Designing an antibody against the RNase YbeY

The binder covers a stretch of beta sheet, part of a helix and neighbouring loops on YbeY, an rRNA maturation RNase from the Parcubacteria group. This surface mixes hydrophobic and charged side chains. All structures and binding outcomes here are computed predictions rather than measurements.

Target: MKVLVESLDARLDHLKPAVKKTAIKVAGFLKQKNVYLEVCLLPTRLMNKNVLSFPAPKGFPRPDIKGRWLGEIYLNPSYIKENGENLVFMLIHGFLHLLGYMHDKKSDRIKMQNKEKELLQFLRIKL

Starting antibody Fv: VH: EVQLVESGGGLVQPGGSLRLSCAASGFTFSDYEMHWVRQAPGKGLEWVAYISISSGSTYYADSVKGRFTISADTSKNTAYLQMNSLRAEDTAVYYCARALDIYGGGLSLPWLFDYWGQGTLVTVSS VL: DIQMTQSPSSLSASVGDRVTITCRASQSASYFFAWYQQKPGKAPKLLIYSGNNLQSGVPSRFSGSRSGTDFTLTISSLQPEDFATYYCQQGGKDTITFGQGTKVEIK

Predicted structure:
Amino acid sequence: MKVLVESLDARLDHLKPAVKKTAIKVAGFLKQKNVYLEVCLLPTRLMNKNVLSFPAPKGFPRPDIKGRWLGEIYLNPSYIKENGENLVFMLIHGFLHLLGYMHDKKSDRIKMQNKEKELLQFLRIKL
Amino acid sequence: EVQLVESGGGLVQPGGSLRLSCAASGFTFSDYEMHWVRQAPGKGLEWVAYISISSGSTYYADSVKGRFTISADTSKNTAYLQMNSLRAEDTAVYYCARALDIYGGGLSLPWLFDYWGQGTLVTVSS
Amino acid sequence: DIQMTQSPSSLSASVGDRVTITCRASQSASYFFAWYQQKPGKAPKLLIYSGNNLQSGVPSRFSGSRSGTDFTLTISSLQPEDFATYYCQQGGKDTITFGQGTKVEIK
């Protein structure tokens, strides 16, 4: 598992190590082998949402990537805090979306919510 | 048709002031962010400043912070760059550009310049 | 005011050649990266943005790629109208930076 964490706001740089460690633990719990993930921390000016996930784009050469590129997760820590939400939960949520979890139908939402609970318990995060 | 027309360039002494204008037409002005980018003779592009038309928020390059002020008048669809305490290194063609504010996938693109004006020359010389 | 290192600063090539231009950014986020073309006496024109998205009207011979913080613009078969200076751009922070430019001359 390889995770790159970038920050587009110096005030968010201090969050990079914890986000990286958490993403690695999430991948391990989900038994994701030989995968590459990129996470980017954004201010509200660039994203007026808590989290967005984009699957790895087709037709964009990345010779630097070894293994399977999962895609990109964009997080807005200020938005998350201001809305009383949890950064680790939003990272988990974004990660599960890259693995194909959905919440459009009730049955899909229940499956995703159960997996989120398992991961929060594994990480010892209380919401 | 989209048009951005810069004006107000000219010759000025060091320490002097100029006000540049960028008249916009052919699009909804308030949906975009307006930028100034300059190019010294024979040199590359240097971003100068931007203003969000909808929010009024402004940002400046370190090289001009405290000397230049970007503003806009939505009733005239015009952005302005007030340049004070001008220096020889401010000599350049000044372009205005609009930023494509696309929430494609929910991200903002306030740096993506899909249309540029023709430029106006500012010369700062004794 | 961190300027991206763009290479080469100039090159000469023949029509039909494959041309590559590389820009080292201060960060690796592809979404906030773009390429521009500028012909003499004209304003810059957007070519590629946010990875390998071609702006409307840009020929498919133009493409982008990335390795770490190194972004590459490729022209697969150089045409006479591709004589220009090319600039990379990194955005997304409070300020925007450009590379110093690459002048492409047709032999």

Numbering is sequential along each chain. Binder residues are labelled heavy-chain or light-chain; all others are the target's. Each candidate is built from, and compared with, the parent, meaning the best design so far.

Problem. Light-chain alanine 29 to phenylalanine and light-chain tyrosine 31 to arginine come together in CDR-L1. The original residues only graze Cys40 and Tyr74, respectively. Is predicted binding better or worse?

Solution. Better, and this candidate becomes the parent. Light-chain Phe29 lies against the sheet at Leu4, Glu6, Glu38, Val39, Cys40, Glu72 and Tyr74. Light-chain Arg31 meets Phe54 and Tyr74 and forms a salt bridge with Glu72. Fuller packing and charge pairing may both help, but their contributions cannot be separated here.

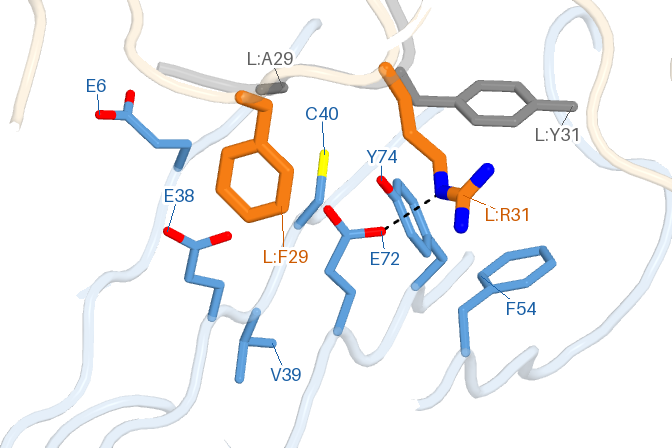
Light-chain alanine 29 to phenylalanine and tyrosine 31 to arginine, with old side chains gray, new ones orange, and target residues including Cys40, Glu72 and Tyr74 blue. In every panel, a dashed line is a polar contact in that particular model; the description keeps to bonds found in a majority of the models.

Problem. Light-chain glutamine 27 to histidine changes a CDR-L1 residue that brushes Glu6, Ser7 and Leu8. Is this candidate predicted to bind more strongly?

Solution. No, it appears comparable, so the parent stays. Histidine rests on Leu8, but its small, polar ring may bury too little to matter.

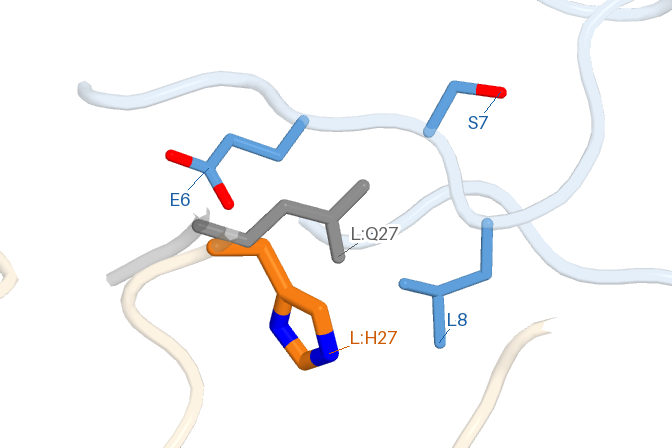
Light-chain glutamine 27 to histidine, beside Glu6, Ser7 and Leu8.

Problem. Light-chain glutamine 27 to tryptophan replaces the same loosely engaged residue. Is the result a poorer predicted binder?

Solution. No, a better one, and it becomes the parent. Tryptophan also settles against Leu8, and its larger, more hydrophobic ring probably covers that loop leucine more effectively.

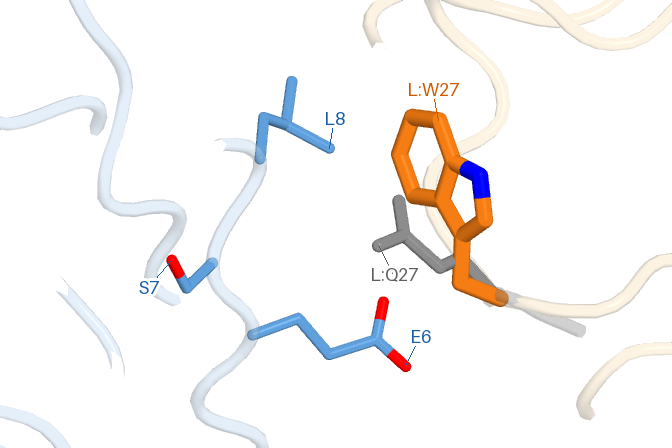
Light-chain glutamine 27 to tryptophan, beside Glu6, Ser7 and Leu8.

Problem. Light-chain phenylalanine 32 to histidine alters a CDR-L1 ring touching Leu8 and Tyr74. Does it impair predicted binding?

Solution. Yes, severely, and the parent stays. Histidine keeps Leu8 but loses Tyr74. A polar ring likely suits this hydrophobic patch poorly.

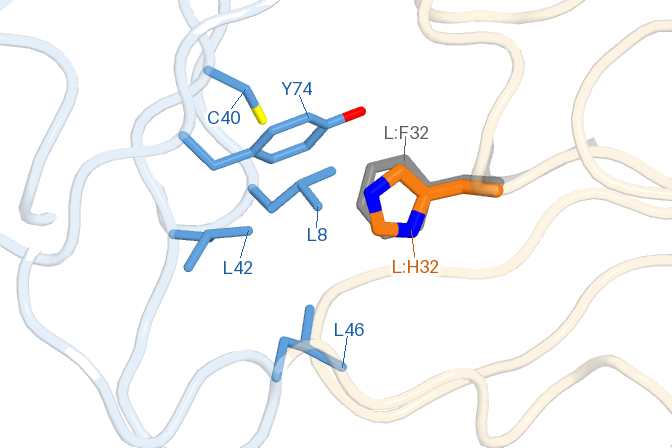
Light-chain phenylalanine 32 to histidine, among Leu8, Leu42, Leu46 and Tyr74.

Problem. Heavy-chain glycine 106 to phenylalanine, in CDR-H3, accompanies light-chain tryptophan 27 to histidine. The glycine skims Leu46, Met47, Asn48 and Leu52; the tryptophan covers Leu8. Would the pair hurt the modelled grip?

Solution. Yes, it weakens, and neither substitution is kept. Phenylalanine touches Lys49 and makes a backbone hydrogen bond with Asn48, while histidine retains Leu8. Since histidine only matches glutamine at that position, giving up tryptophan plausibly explains the decline.

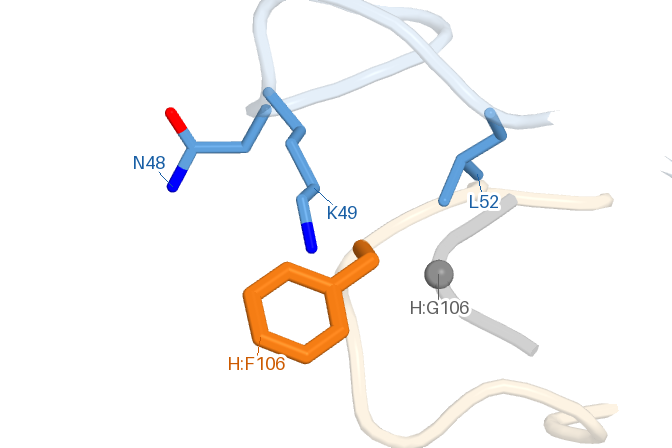
Heavy-chain glycine 106 to phenylalanine, near Asn48, Lys49 and Leu52.

Problem. Light-chain tryptophan 27 to tyrosine changes the ring on Leu8, while light-chain arginine 31 to isoleucine replaces a residue that contacts Phe54, hydrogen-bonds to Tyr74 and pairs with Glu72. Is predicted binding better or worse?

Solution. Worse, so both are dropped. Tyrosine keeps Leu8, and isoleucine keeps Phe54 and Tyr74. Losing the arginine's salt bridge may be the cost, although light-chain Arg66 now pairs with Glu72 and the tyrosine's own effect is unknown.

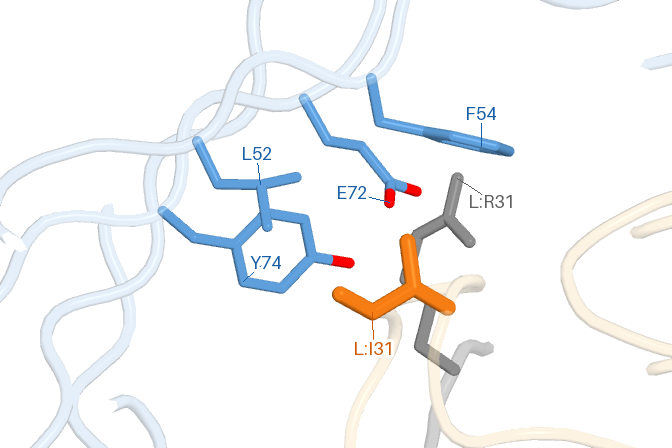
Light-chain arginine 31 to isoleucine, near Phe54, Glu72 and Tyr74.

Problem. Light-chain arginine 31 to threonine removes that partner of Glu72 with no other substitution. Is stronger binding predicted?

Solution. No, it appears weaker, and arginine stays. Threonine touches Phe54 and Tyr74 and hydrogen-bonds to Glu72, suggesting that neutral hydrogen bonds cannot replace the charge pair.

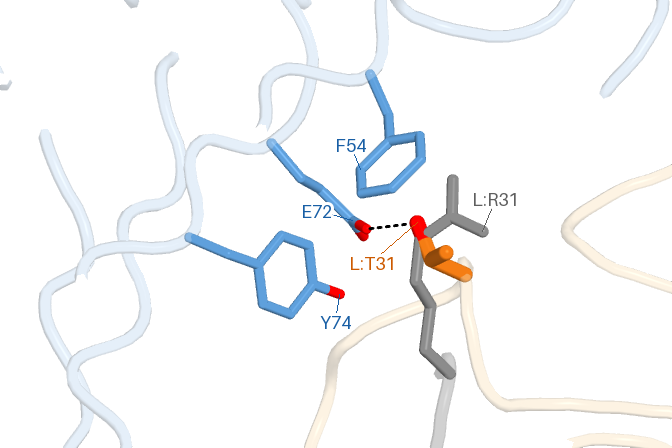
Light-chain arginine 31 to threonine, near Phe54, Glu72 and Tyr74.

Problem. Light-chain phenylalanine 32 to alanine replaces the ring against Leu8 and Tyr74 with a methyl group. Is this a poorer predicted binder?

Solution. Yes, and it is set aside. Alanine makes no lasting target contact. Heavy-chain Trp111 picks up Leu8 and Leu46, apparently without making up for the missing ring.

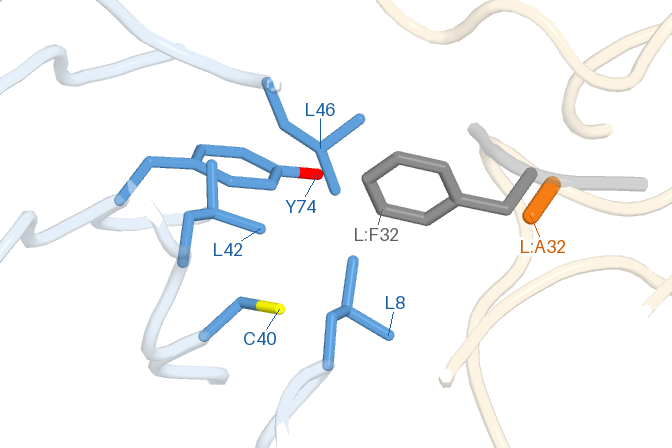
Light-chain phenylalanine 32 to alanine, among Leu8, Leu46 and Tyr74.

Problem. Light-chain tryptophan 27 to phenylalanine changes the ring covering Leu8. Does it impair predicted binding?

Solution. No, binding looks intact, though without a gain the parent stays. Phenylalanine contacts Leu8 and Glu6, so either hydrophobic ring seems sufficient.

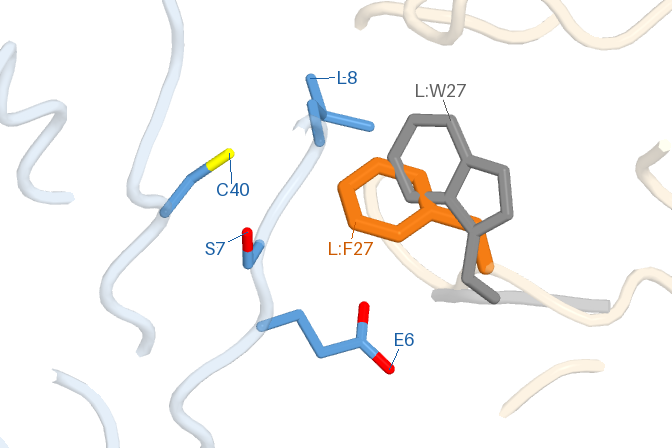
Light-chain tryptophan 27 to phenylalanine, beside Glu6 and Leu8.

Problem. Light-chain arginine 31 to histidine puts a ring at the site contacting Phe54, Glu72 and Tyr74. Would it hurt the modelled grip?

Solution. Yes, greatly, and it is discarded. Histidine retains the aromatic neighbours but loses the salt bridge and the hydrogen bond to Tyr74. Being shorter and mostly neutral, it is probably a poor stand-in, even with light-chain Ser30 now hydrogen-bonding to Glu72. The contacts do not explain why the drop is so large.

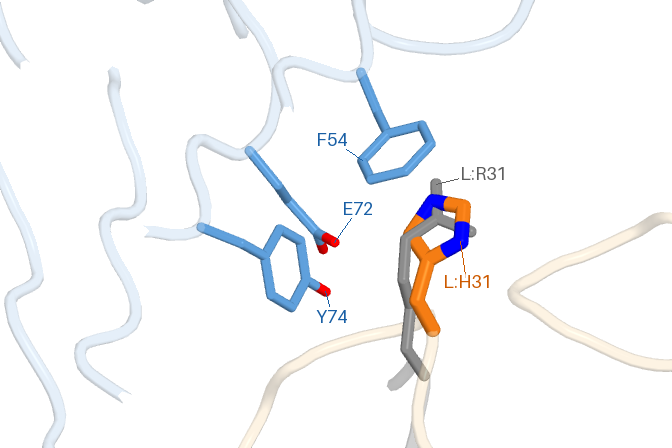
Light-chain arginine 31 to histidine, near Phe54, Glu72 and Tyr74.

Problem. Light-chain phenylalanine 29 to tyrosine adds a hydroxyl to the ring lying on Glu6, Glu38, Val39, Cys40, Glu72 and Tyr74. Is predicted binding better or worse?

Solution. Worse, so phenylalanine remains. Tyrosine gains Leu4 but loses Val39 and Glu72. The hydroxyl may be hard to accommodate, shifting the ring.

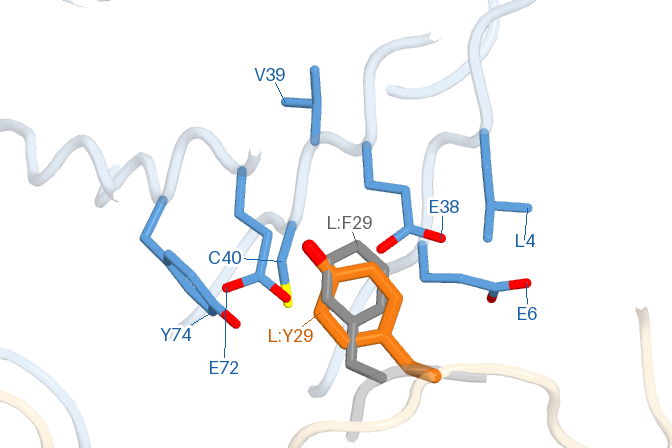
Light-chain phenylalanine 29 to tyrosine, with Leu4, Val39, Cys40 and Glu72.

Problem. Light-chain phenylalanine 29 to asparagine puts a small amide on that same stretch of sheet. Is stronger binding predicted?

Solution. No, it appears comparable, and the parent stays. Asparagine gives up the ring's packing but hydrogen-bonds to Tyr74, while light-chain Phe32 trades Tyr74 for Leu42. The new bond and local adjustments may compensate.

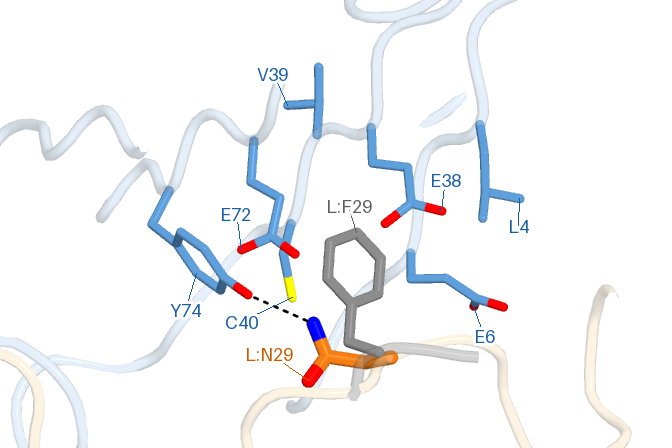
Light-chain phenylalanine 29 to asparagine, with Glu38, Cys40 and Tyr74.

Problem. Heavy-chain glycine 105 to valine, in CDR-H3, accompanies light-chain phenylalanine 32 to leucine. The glycine grazes Leu52 and Phe54; the phenylalanine contacts Leu8 and Tyr74. Is this a poorer predicted binder?

Solution. Yes, far poorer, and neither is kept. Valine meets Leu52, but leucine scarcely reaches Leu8 or Tyr74. Heavy-chain Leu107 and light-chain Phe29 also lose Tyr74. Loosened packing there is a plausible cause, though either substitution could contribute.

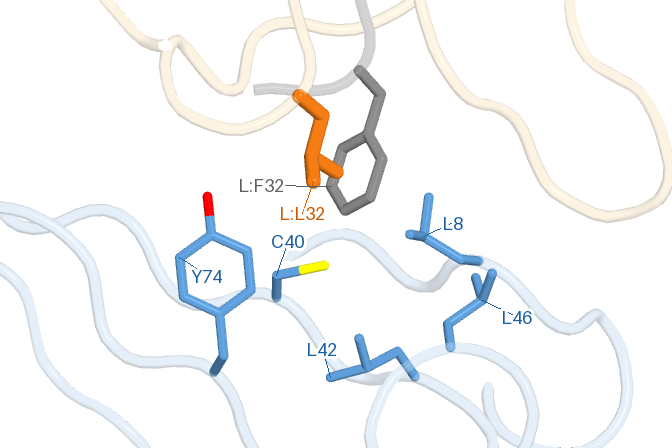
Light-chain phenylalanine 32 to leucine, among Leu8, Leu42 and Tyr74.

Problem. Light-chain arginine 31 to tryptophan offers a large ring where arginine engages Phe54, Glu72 and Tyr74. Does it impair predicted binding?

Solution. Yes, and the parent stays. Tryptophan lies against Phe54 and Tyr74 but cannot form a salt bridge with Glu72, again suggesting that packing alone falls short.

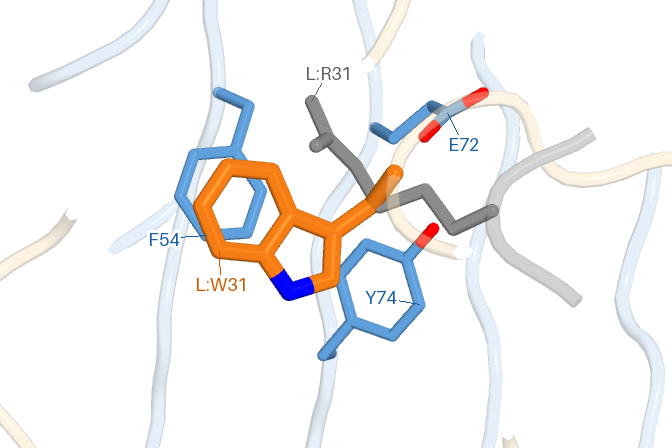
Light-chain arginine 31 to tryptophan, near Phe54, Glu72 and Tyr74.

Problem. Heavy-chain glycine 105 to arginine comes with light-chain glycine 51 to arginine, in CDR-L2. The first glycine skims Leu52 and Phe54, the second Phe60. Would the pair hurt the modelled grip?

Solution. Yes, sharply, and both are dropped. Heavy-chain Arg105 remains marginal, while light-chain Arg51 contacts Pro57 and Phe60 and forms a salt bridge with Glu72. These contacts do not explain the loss; backbone strain or crowded positive charges might.

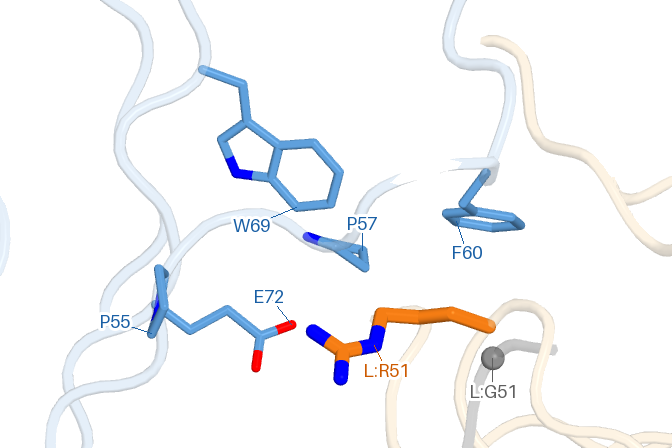
Light-chain glycine 51 to arginine, near Pro57, Phe60 and Glu72.

Problem. Heavy-chain glycine 106 to tryptophan comes with light-chain lysine 93 to threonine, in CDR-L3. The glycine brushes Leu46, Met47, Asn48 and Leu52; the lysine rests on Leu8. Is predicted binding better or worse?

Solution. Worse, and the parent stays. Tryptophan touches Lys49 and makes a backbone hydrogen bond with Asn48. Threonine contacts Pro43 and both touches and hydrogen-bonds with Leu8 and Arg45. The added contacts leave the decline unexplained, and neither substitution can be singled out.

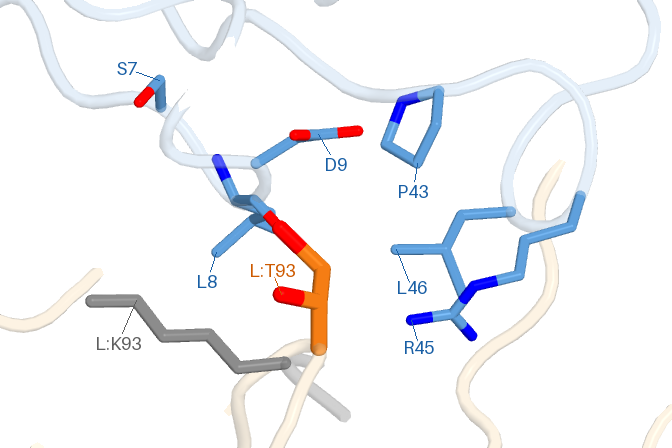
Light-chain lysine 93 to threonine, near Leu8, Pro43 and Arg45.

The best design carries light-chain Trp27, Phe29 and Arg31. It is predicted to bind far better than the start, with a confidently modelled interface.

Final design: VH: EVQLVESGGGLVQPGGSLRLSCAASGFTFSDYEMHWVRQAPGKGLEWVAYISISSGSTYYADSVKGRFTISADTSKNTAYLQMNSLRAEDTAVYYCARALDIYGGGLSLPWLFDYWGQGTLVTVSS VL: DIQMTQSPSSLSASVGDRVTITCRASWSFSRFFAWYQQKPGKAPKLLIYSGNNLQSGVPSRFSGSRSGTDFTLTISSLQPEDFATYYCQQGGKDTITFGQGTKVEIK

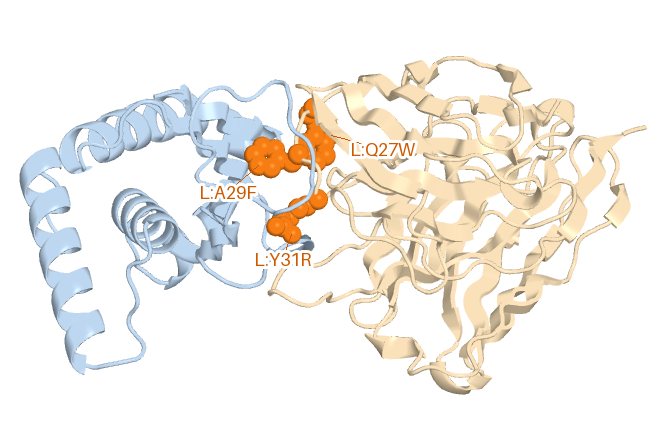
The final complex, with the target pale blue, the binder pale orange and the substituted side chains as orange spheres.

The predictions favor a CDR-L1 fitted to Leu8, Glu72 and Tyr74. Light-chain position 27 prefers tryptophan or phenylalanine over Leu8. Light-chain position 29 accepts phenylalanine for packing or asparagine for hydrogen bonding. Light-chain position 31 favors arginine, which lies along Phe54 and Tyr74 and pairs with Glu72, and light-chain position 32 favors phenylalanine against Leu8 and Tyr74.

Other contacts persist without being tested. Heavy-chain Leu107 sits on Met47, Leu52, Phe54 and Tyr74, heavy-chain Ser108 and Pro110 hold Leu46, and heavy-chain Tyr50 hydrogen-bonds to Arg45. Light-chain Asn52 and framework positions 65 to 68 follow the loop from Gly59 to Asp64, with light-chain Arg66 also pairing with Glu38.

The predictions argue against tyrosine at light-chain position 29, losing the charge at light-chain position 31, and smaller or polar side chains at light-chain position 32. Every candidate that enlarges heavy-chain Gly105, heavy-chain Gly106 or light-chain Gly51 also fares worse despite new contacts, although none isolates the glycine's role.